Nanobody designs against a Faecalicoccus DUF4430 protein

The target is a DUF4430 domain-containing protein from Faecalicoccus, possibly one domain of it.

Target sequence: MKKLLMLCLSLCLIGCSATQKPESSSSDAVTLHITVINEVEGETLFDDDLTIEKGVSTLSDFLEEADSLEVVMEEGEYGKTILSICGVATEDWNKGPWWLFESDTNQACVEAGMCPAASELTIEDGDSFTFTYTDTF

Starting nanobody, numbered sequentially: QVQLQESGGGLVQPGGSLRLSCAASGDVKILMIMGWYRQSPGKQRELVATISSDGSTYHVYSVKGRFTISRENAKNAWYLQMNSLKPEDTGVYYCHAITYYGGKSWGQGTQVTVSS

Modelled complex:
């Protein structure tokens, strides 16, 4: 009467679980509320949410991706300076009007009482920014 | 943050002169446009003169030839030399700056009174 103790080495068939790199879903998306005011003409040029699906982390990177705003910036000694938004440009840097911006929600702007450079300004999803073209204060 | 403080206001006779000073403190390297505004009694605040970081200047027509804006980078200061003063130059004078970061800063104002 046989009872052989069989040591079974289980041969695992390697199932083809190709490790697929998932495409990054919209978890990197940043939505800002953007308000653009031409105070000289008394017009609101833009007032809506904008979402950039690309993982942008600074205000300047956000603005470069926001094609609908038509932002033009110039590289200067202390970072990028906004020249134009929505086709409205500063034509004489000494006379203005100038593009100013502020935020009541962005932590860096709130803590400092003014925003840092757009190129150094870390943005968070849900932040609001107001851009104002003005020659009075 | 940039903080601005004016000095040099006062009482002067017509035809006299004053020199206003604006001292900047804090992150003064970010200043792009520096200037002076004034507010006359019962009027809105108006631009007087500006100087940019590259040294170019602008003066409004009513003060051109009488007022001169200048700066002293070593002291982080700019000045308004006011000559040939008239009673209509009476007002509160504010120093002002616009930053490379799209921000602004104001001084608290200094009174200039031109009267006999």
């Amino acid at each position: 009467m046989k009872k052989l103790l069989m040591l079974c080495l289980s041969l695992c068939l390697i199932g083809c679980s190709a490790t697929q790199k998932p495409e990054s879903s919209s978890s990197d998306a940043v939505t800002l509320h953007i308000t653009v005011i031409n105070e000289v003409e008394g017009e609101t040029l833009f007032d809506d949410d904008l979402t950039i699906e690309k993982g942008v982390s600074t205000l300047s990177d956000f603005l470069e991706e926001a094609d609908s705003l038509e932002v033009v910036m110039e590289e200067g000694e202390y970072g990028k300076t906004i020249l134009s938004i929505c086709g409205v440009a500063t034509e004489d840097w000494n006379k203005g009007p100038w593009w100013l911006f502020e935020s009541d929600t962005n932590q860096a702007c709130v803590e400092a009482g003014m925003c840092p450079a757009a190129s150094e300004l870390t943005i968070e999803d849900g932040d609001s920014f107001t851009f104002t073209y003005t020659d009075t204060f | 943050q940039v903080q601005l403080q004016e000095s040099g206001g006062g009482l002067v006779q017509p035809g006299g002169s004053l020199r206003l000073s604006c001292a900047a403190s804090g992150d003064v390297k970010i200043l792009m446009i520096m200037g002076w505004y004034r507010q006359s009694p019962g009027k809105q605040r108006e631009l007087v003169a500006t100087i940019s970081s590259d040294g170019s200047t602008y003066h409004v027509y009513s003060v051109k030839g009488r007022f001169t804006i200048s700066r002293e980078n070593a002291k982080n200061a700019w000045y308004l030399q006011m000559n040939s003063l008239k009673p209509e130059d009476t007002g509160v004078y504010y120093c002002h700056a616009i930053t490379y970061y799209g921000g602004k800063s104001w001084g608290q104002g200094t009174q200039v009174t031109v009267s006999s």

All structures and outcomes here are computed predictions, not measurements, and real binding may differ.

1. Changing the binder's S to H at position 52 and Y to E at 58 in CDR2, with G to Y at 102 in CDR3, is predicted to weaken binding. Neither this design nor its parent, the starting nanobody, is placed reliably on the target, so contacts offer no explanation.

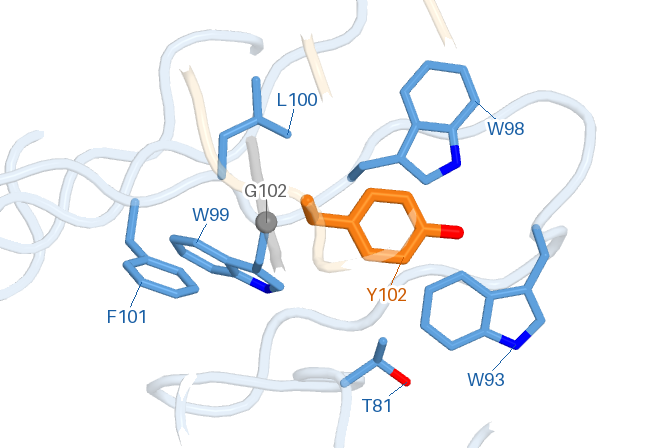
G to Y at 102 near target W98, L100 and F101, with the old side chain gray, the new one orange and target residues blue. The close-ups each come from a single predicted structure, whose polar contacts are dashed; the text follows the consensus of the predictions, so the two can differ.

2. With M to L at position 32 in CDR1, computed binding goes down. A flexible hydrophobic side chain becomes a branched one, but the binding arrangement remains uncertain. M32 stays.

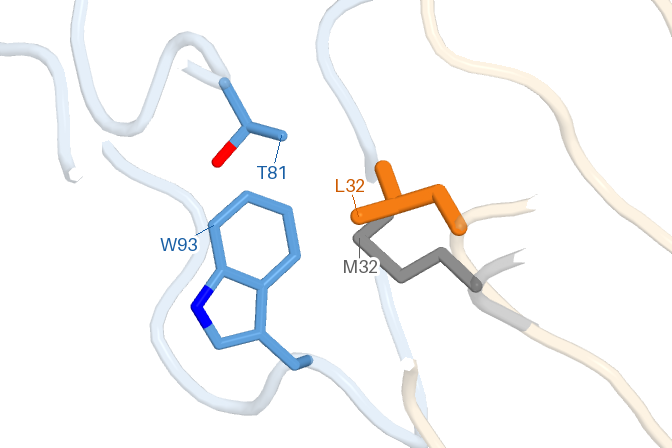
M to L at 32 near target T81 and W93.

3. Predicted binding is weaker with I to R at position 98 in CDR3. A long, charged side chain replaces a hydrophobic one, with no dependable contacts to interpret. The change is dropped.

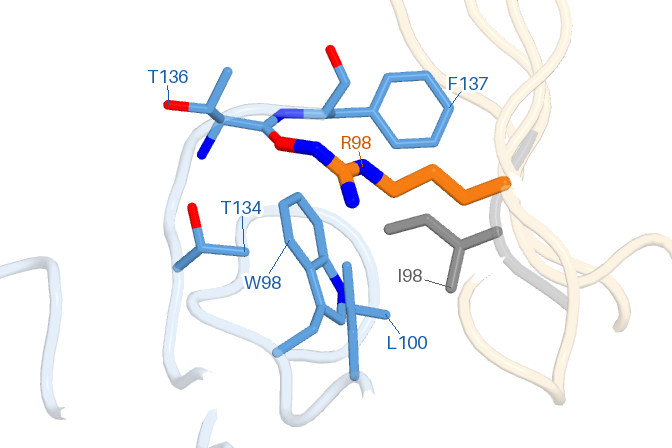
I to R at 98 near target W98, L100 and F137.

4. A design combining K to S at position 29 and I to Y at 30 in CDR1 with Y to R at 101 in CDR3 is less likely to bind, by the model. Its placement is unresolved, and no single change can be blamed. The parent stands.

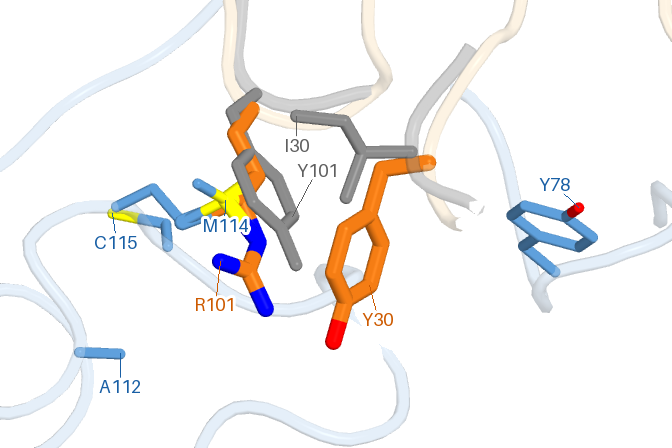
Y to R at 101 and I to Y at 30 near target Y78 and M114, with the old binder overlaid on the new pose.

5. Three CDR3 changes, H to Q at position 96, I to L at 98 and Y to L at 101, together lower computed binding. The model still cannot settle where the binder sits, leaving the cause open. None is kept.

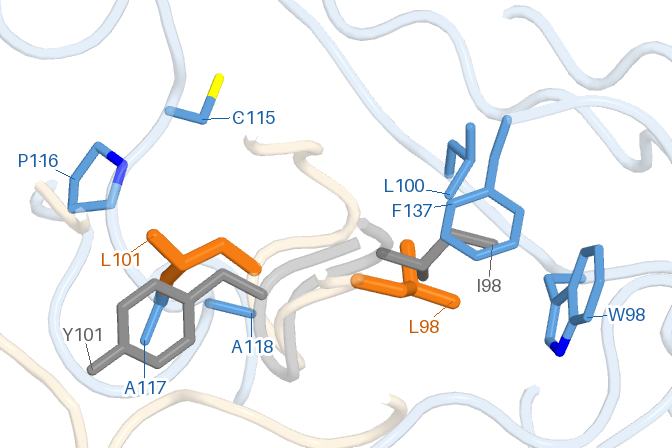
Y to L at 101 and I to L at 98 near target L100, P116 and F137.

6. I to K at position 33 in CDR1 is predicted to strengthen binding. The binder now takes a defined position, with K33 grazing target W98 and F137. Lysine may suit this spot by laying its carbon chain near the rings while its charge stays in water, though such light contact explains little. This design becomes the parent.

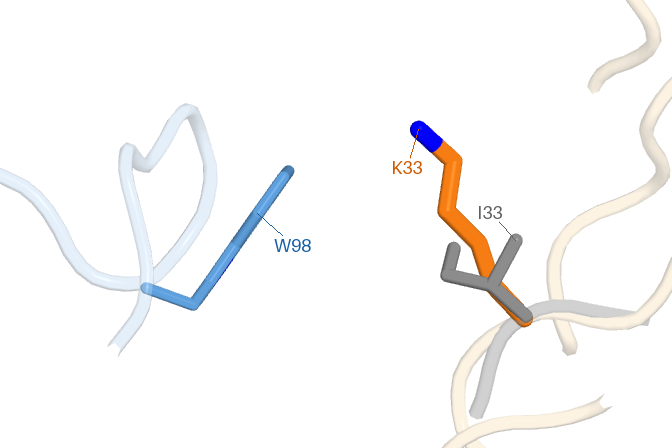
I to K at 33 near target W98, with the old binder overlaid on the new pose.

7. With G to S at position 103 in CDR3, computed binding goes up. Glycine only brushes target F101, M114 and C115, whereas serine rests against C115 and hydrogen-bonds to its backbone. This apparently outweighs losing binder T99's contact with target M114 and binder S105's hydrogen bond to the target G113 backbone. S103 is carried forward.

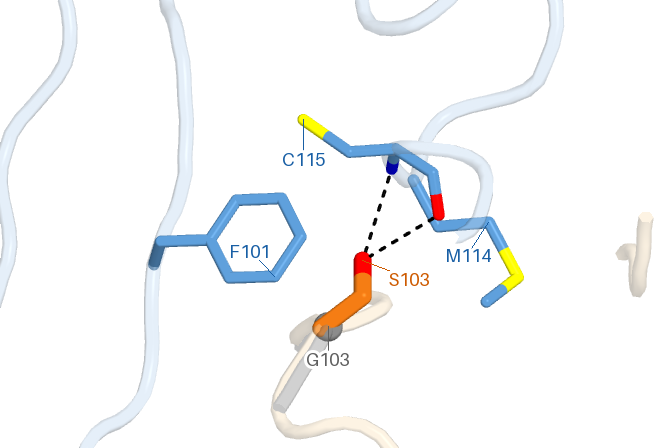
G to S at 103 near target F101, M114 and C115.

8. K to R at position 104 in CDR3 leaves predicted binding about the same. Both side chains lie against target L100 and form a salt bridge with target E102, so either positive residue seems to serve. R104 adds a backbone hydrogen bond to target F101, and the contacts lost in design 7 return. However, binder M32 shifts from target W98 to F137, and binder H96 loses F137. The parent keeps K104.

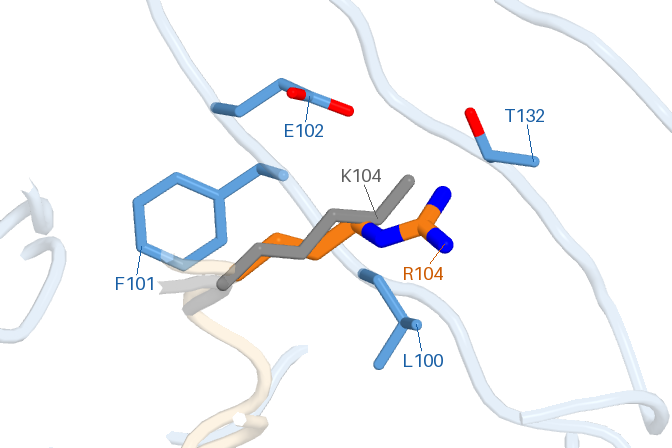
K to R at 104 near target L100, F101 and E102.

9. Changing T to I at position 50 in CDR2, with I to T at 98 and S to F at 105 in CDR3, makes predicted binding much stronger. I50 keeps its contact with target F137 and also reaches T136. T98 still meets target L100 and F137, F105 still meets target M114, and binder K104 gains a backbone hydrogen bond to target F101. More hydrophobic surface at 50 and 105 may help, but the individual effects cannot be separated. All three enter the parent.

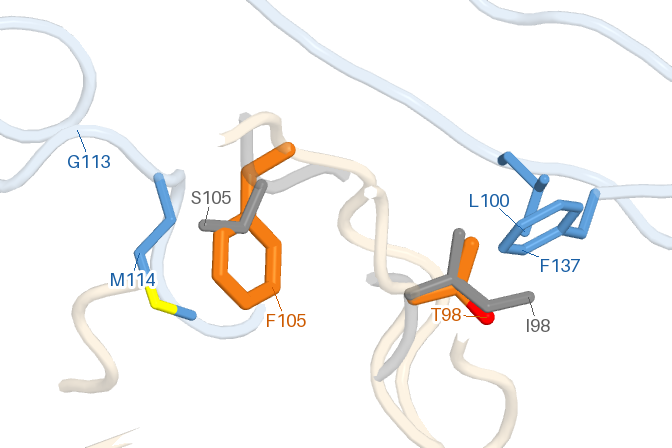
I to T at 98 and S to F at 105 near target L100, M114 and F137.

10. With K to S at position 29 and I to S at 30 in CDR1, plus I to T at 50 in CDR2, computed binding falls sharply. In the parent, K29 and I30 lean on target Y78, while I50 covers target T136 and F137. The new design has no reliable placement. T50 allows a defined complex in design 7, so reduced cover for Y78 is a plausible but unisolated cause. The changes are discarded.

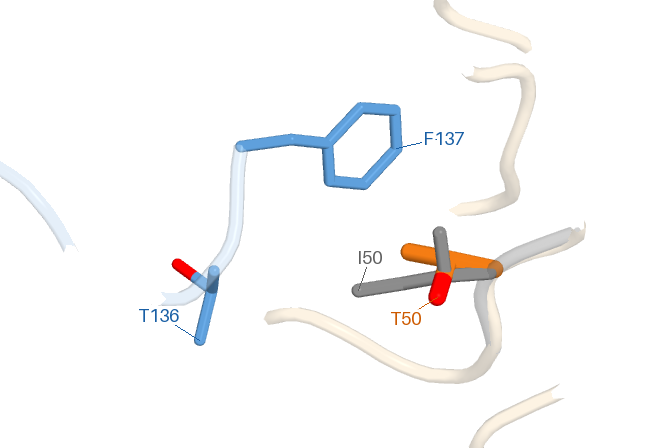
I to T at 50 near target T136 and F137, with the variant overlaid on the parent's pose.

11. Y to F at position 100 in CDR3 is predicted to weaken binding greatly. Both rings contact target Y78, although framework L47 of the binder loses target F137. Only a hydroxyl is removed, and the local contacts do not explain so large an effect. Y100 stays.

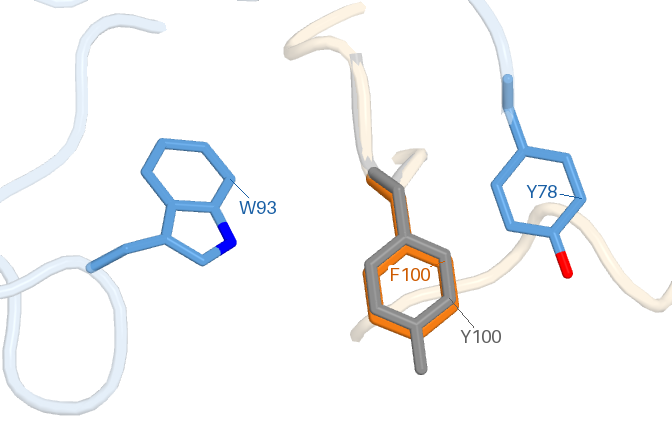
Y to F at 100 near target Y78 and W93.

12. S to E at position 103 makes the design far less likely to bind, by the model. Serine hydrogen-bonds to the target C115 backbone, while the glutamate design cannot be placed with confidence. A longer, charged side chain probably fits poorly so close to the target's main chain. S103 is retained.

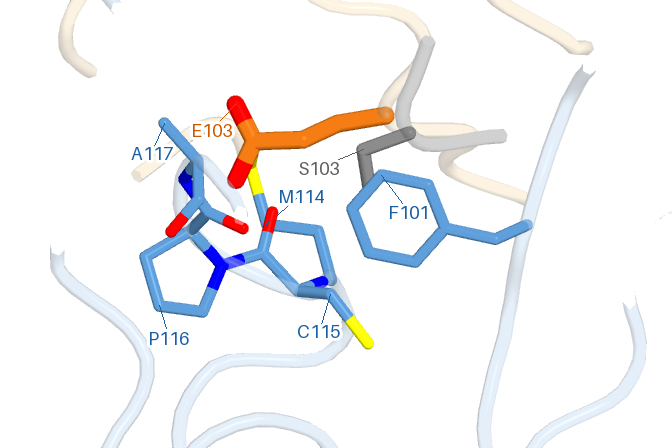
S to E at 103 near target F101 and C115, with the variant overlaid on the parent's pose.

13. Predicted binding is much weaker with G to R at position 35 in CDR1. Glycine lightly touches target F137, and with arginine the complex becomes uncertain. The bulky side chain may fill space that the target's ring needs. G35 stays.

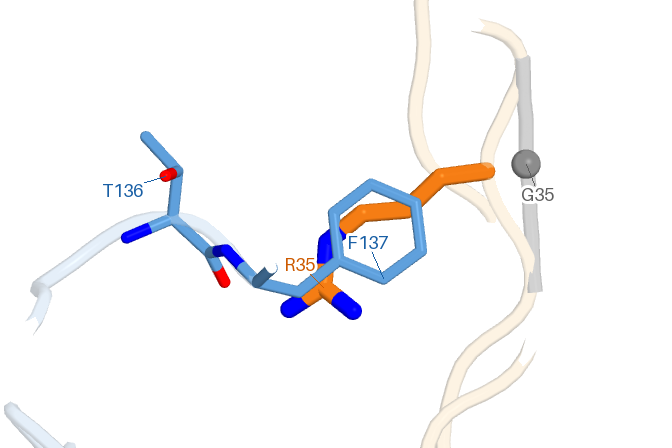
G to R at 35 near target T136 and F137, with the variant overlaid on the parent's pose.

14. With G to L at position 102, computed binding goes down. Leucine preserves the backbone hydrogen bond to target F101 and adds contacts with target W93, W98, W99 and L100. Binder M32 and Y101 gain target F137 and F101, respectively. Yet binder M32 and K33 both lose W98, and binder Y37 loses its hydrogen bond to the F137 backbone. The added bulk seems to displace more useful interactions, and G102 remains.

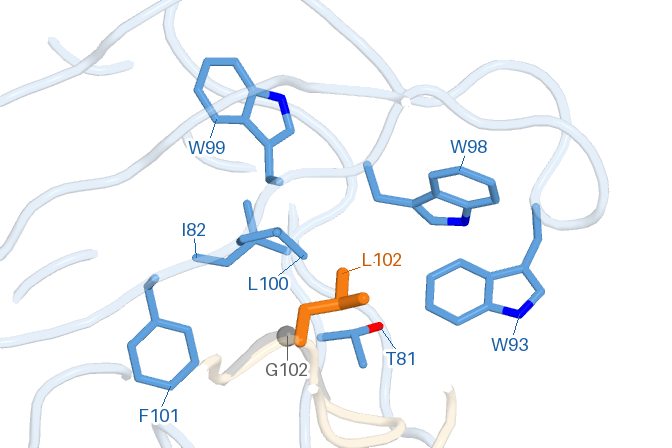
G to L at 102 near target W93, W98, W99, L100 and F101.

15. F to Y at position 105 greatly weakens predicted binding. Tyrosine keeps target M114 and adds G113, while binder T99 regains M114 and binder M32 loses target W98. The hydroxyl may be costly to bury or may shift the binder, but the contacts leave the size of the drop unexplained. F105 is kept.

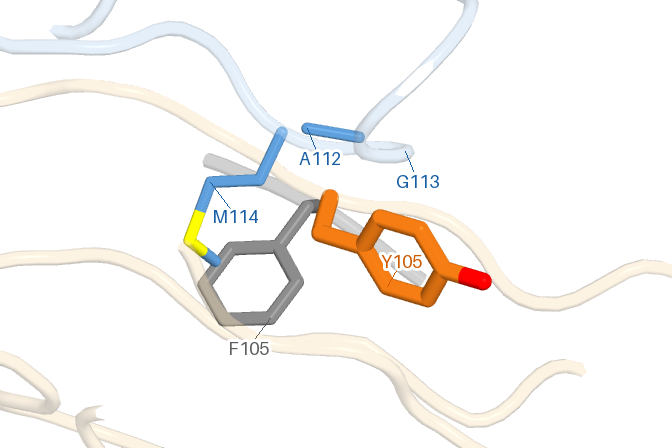
F to Y at 105 near target A112, G113 and M114.

16. After a change of S to Y at position 103, computed binding drops steeply. The parent's close fit against target C115 gives way to an uncertain placement. Taken with glycine and glutamate, this suggests that the site favors a small hydrogen-bonding side chain. The parent is unchanged.

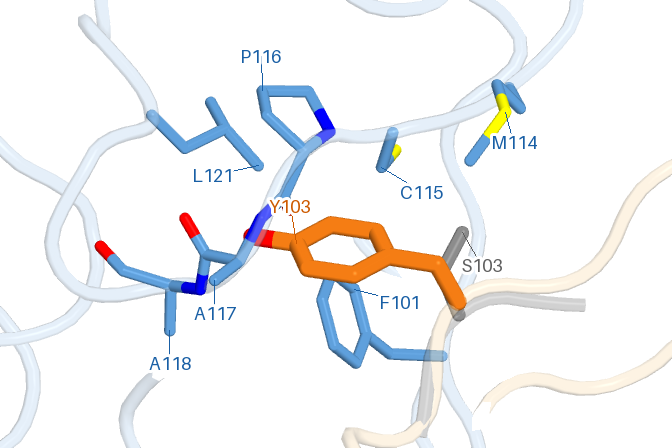
S to Y at 103 near target F101, M114 and C115, with the variant overlaid on the parent's pose.

17. A design with Y to W at position 101 is much less likely to bind, by the model. Like tyrosine, tryptophan contacts target Y78, P116 and A117 and hydrogen-bonds to the C115 backbone, and it also reaches target F101 and M114. These contacts do not account for the loss, though the larger ring may strain the fit. Binder Y101 stays.

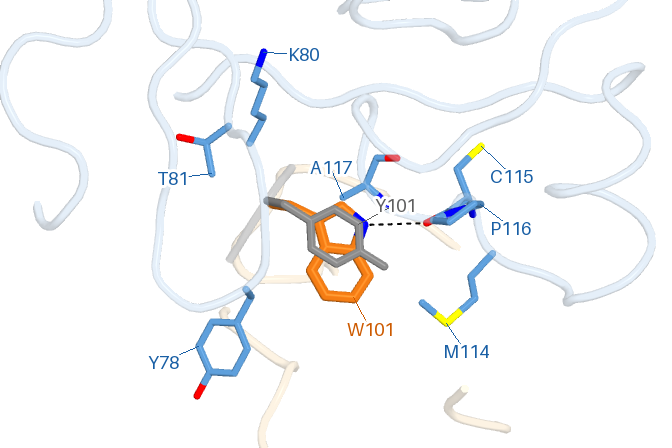
Y to W at 101 near target Y78, C115, P116 and A117.

18. M to L at position 34 in CDR1 makes predicted binding far weaker. Methionine just grazes target F137, and leucine makes no consistent target contact. That small difference is an unconvincing cause, so the branched side chain may instead alter how the binder supports its loops. The change is dropped.

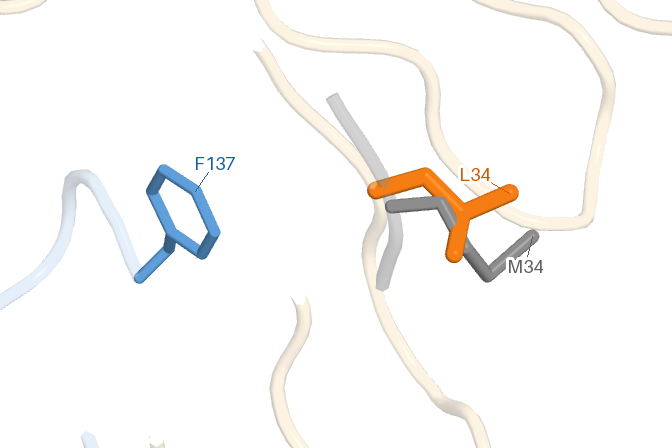
M to L at 34 near target F137.

Design 9 is the best overall, with much stronger predicted binding than the start and a confidently modelled interface. It carries I to K at position 33, T to I at 50, I to T at 98, G to S at 103 and S to F at 105.

Final sequence: QVQLQESGGGLVQPGGSLRLSCAASGDVKILMKMGWYRQSPGKQRELVAIISSDGSTYHVYSVKGRFTISRENAKNAWYLQMNSLKPEDTGVYYCHATTYYGSKFWGQGTQVTVSS

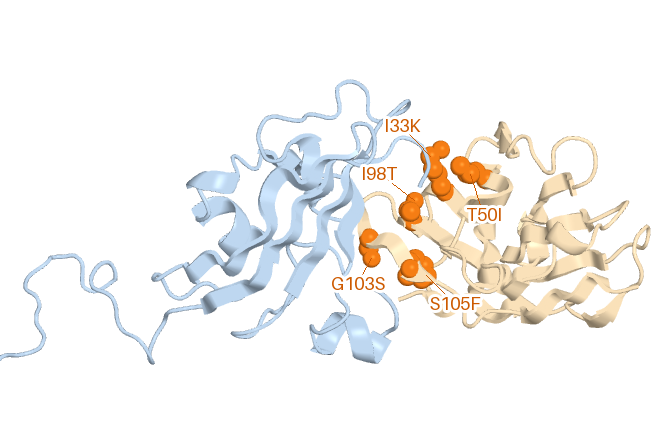
The final complex, with the target pale blue, the binder pale orange and side chains that differ from the start as orange spheres.

The predictions favor a CDR3 that hydrogen-bonds to the target's backbone: binder G102 and K104 pair with target F101, and binder Y101 and S103 with target C115. They prefer tyrosine at 100 and 101, glycine at 102 and small, polar serine at 103. Either lysine or arginine at 104 suits target E102, and phenylalanine at 105 suits target M114.

The target's aromatic residues carry much of the rest. Target F137 is surrounded by binder K33, Y37, L47, I50, H96 and T98, with G35 apparently leaving it room. Lysine is favored over isoleucine at 33, while I50, T98 and F105 improve on their starting residues as a group. Binder M32 covers target W93 and W98, and binder K29, I30, Y100 and Y101 gather around target Y78.

The predictions argue against added bulk at binder positions 35, 102 and 103, and against trimming 29, 30 and 50 together. Even conservative swaps at 34, 100, 101 and 105 are costly in the model, and extra contacts alone do not mean stronger predicted binding.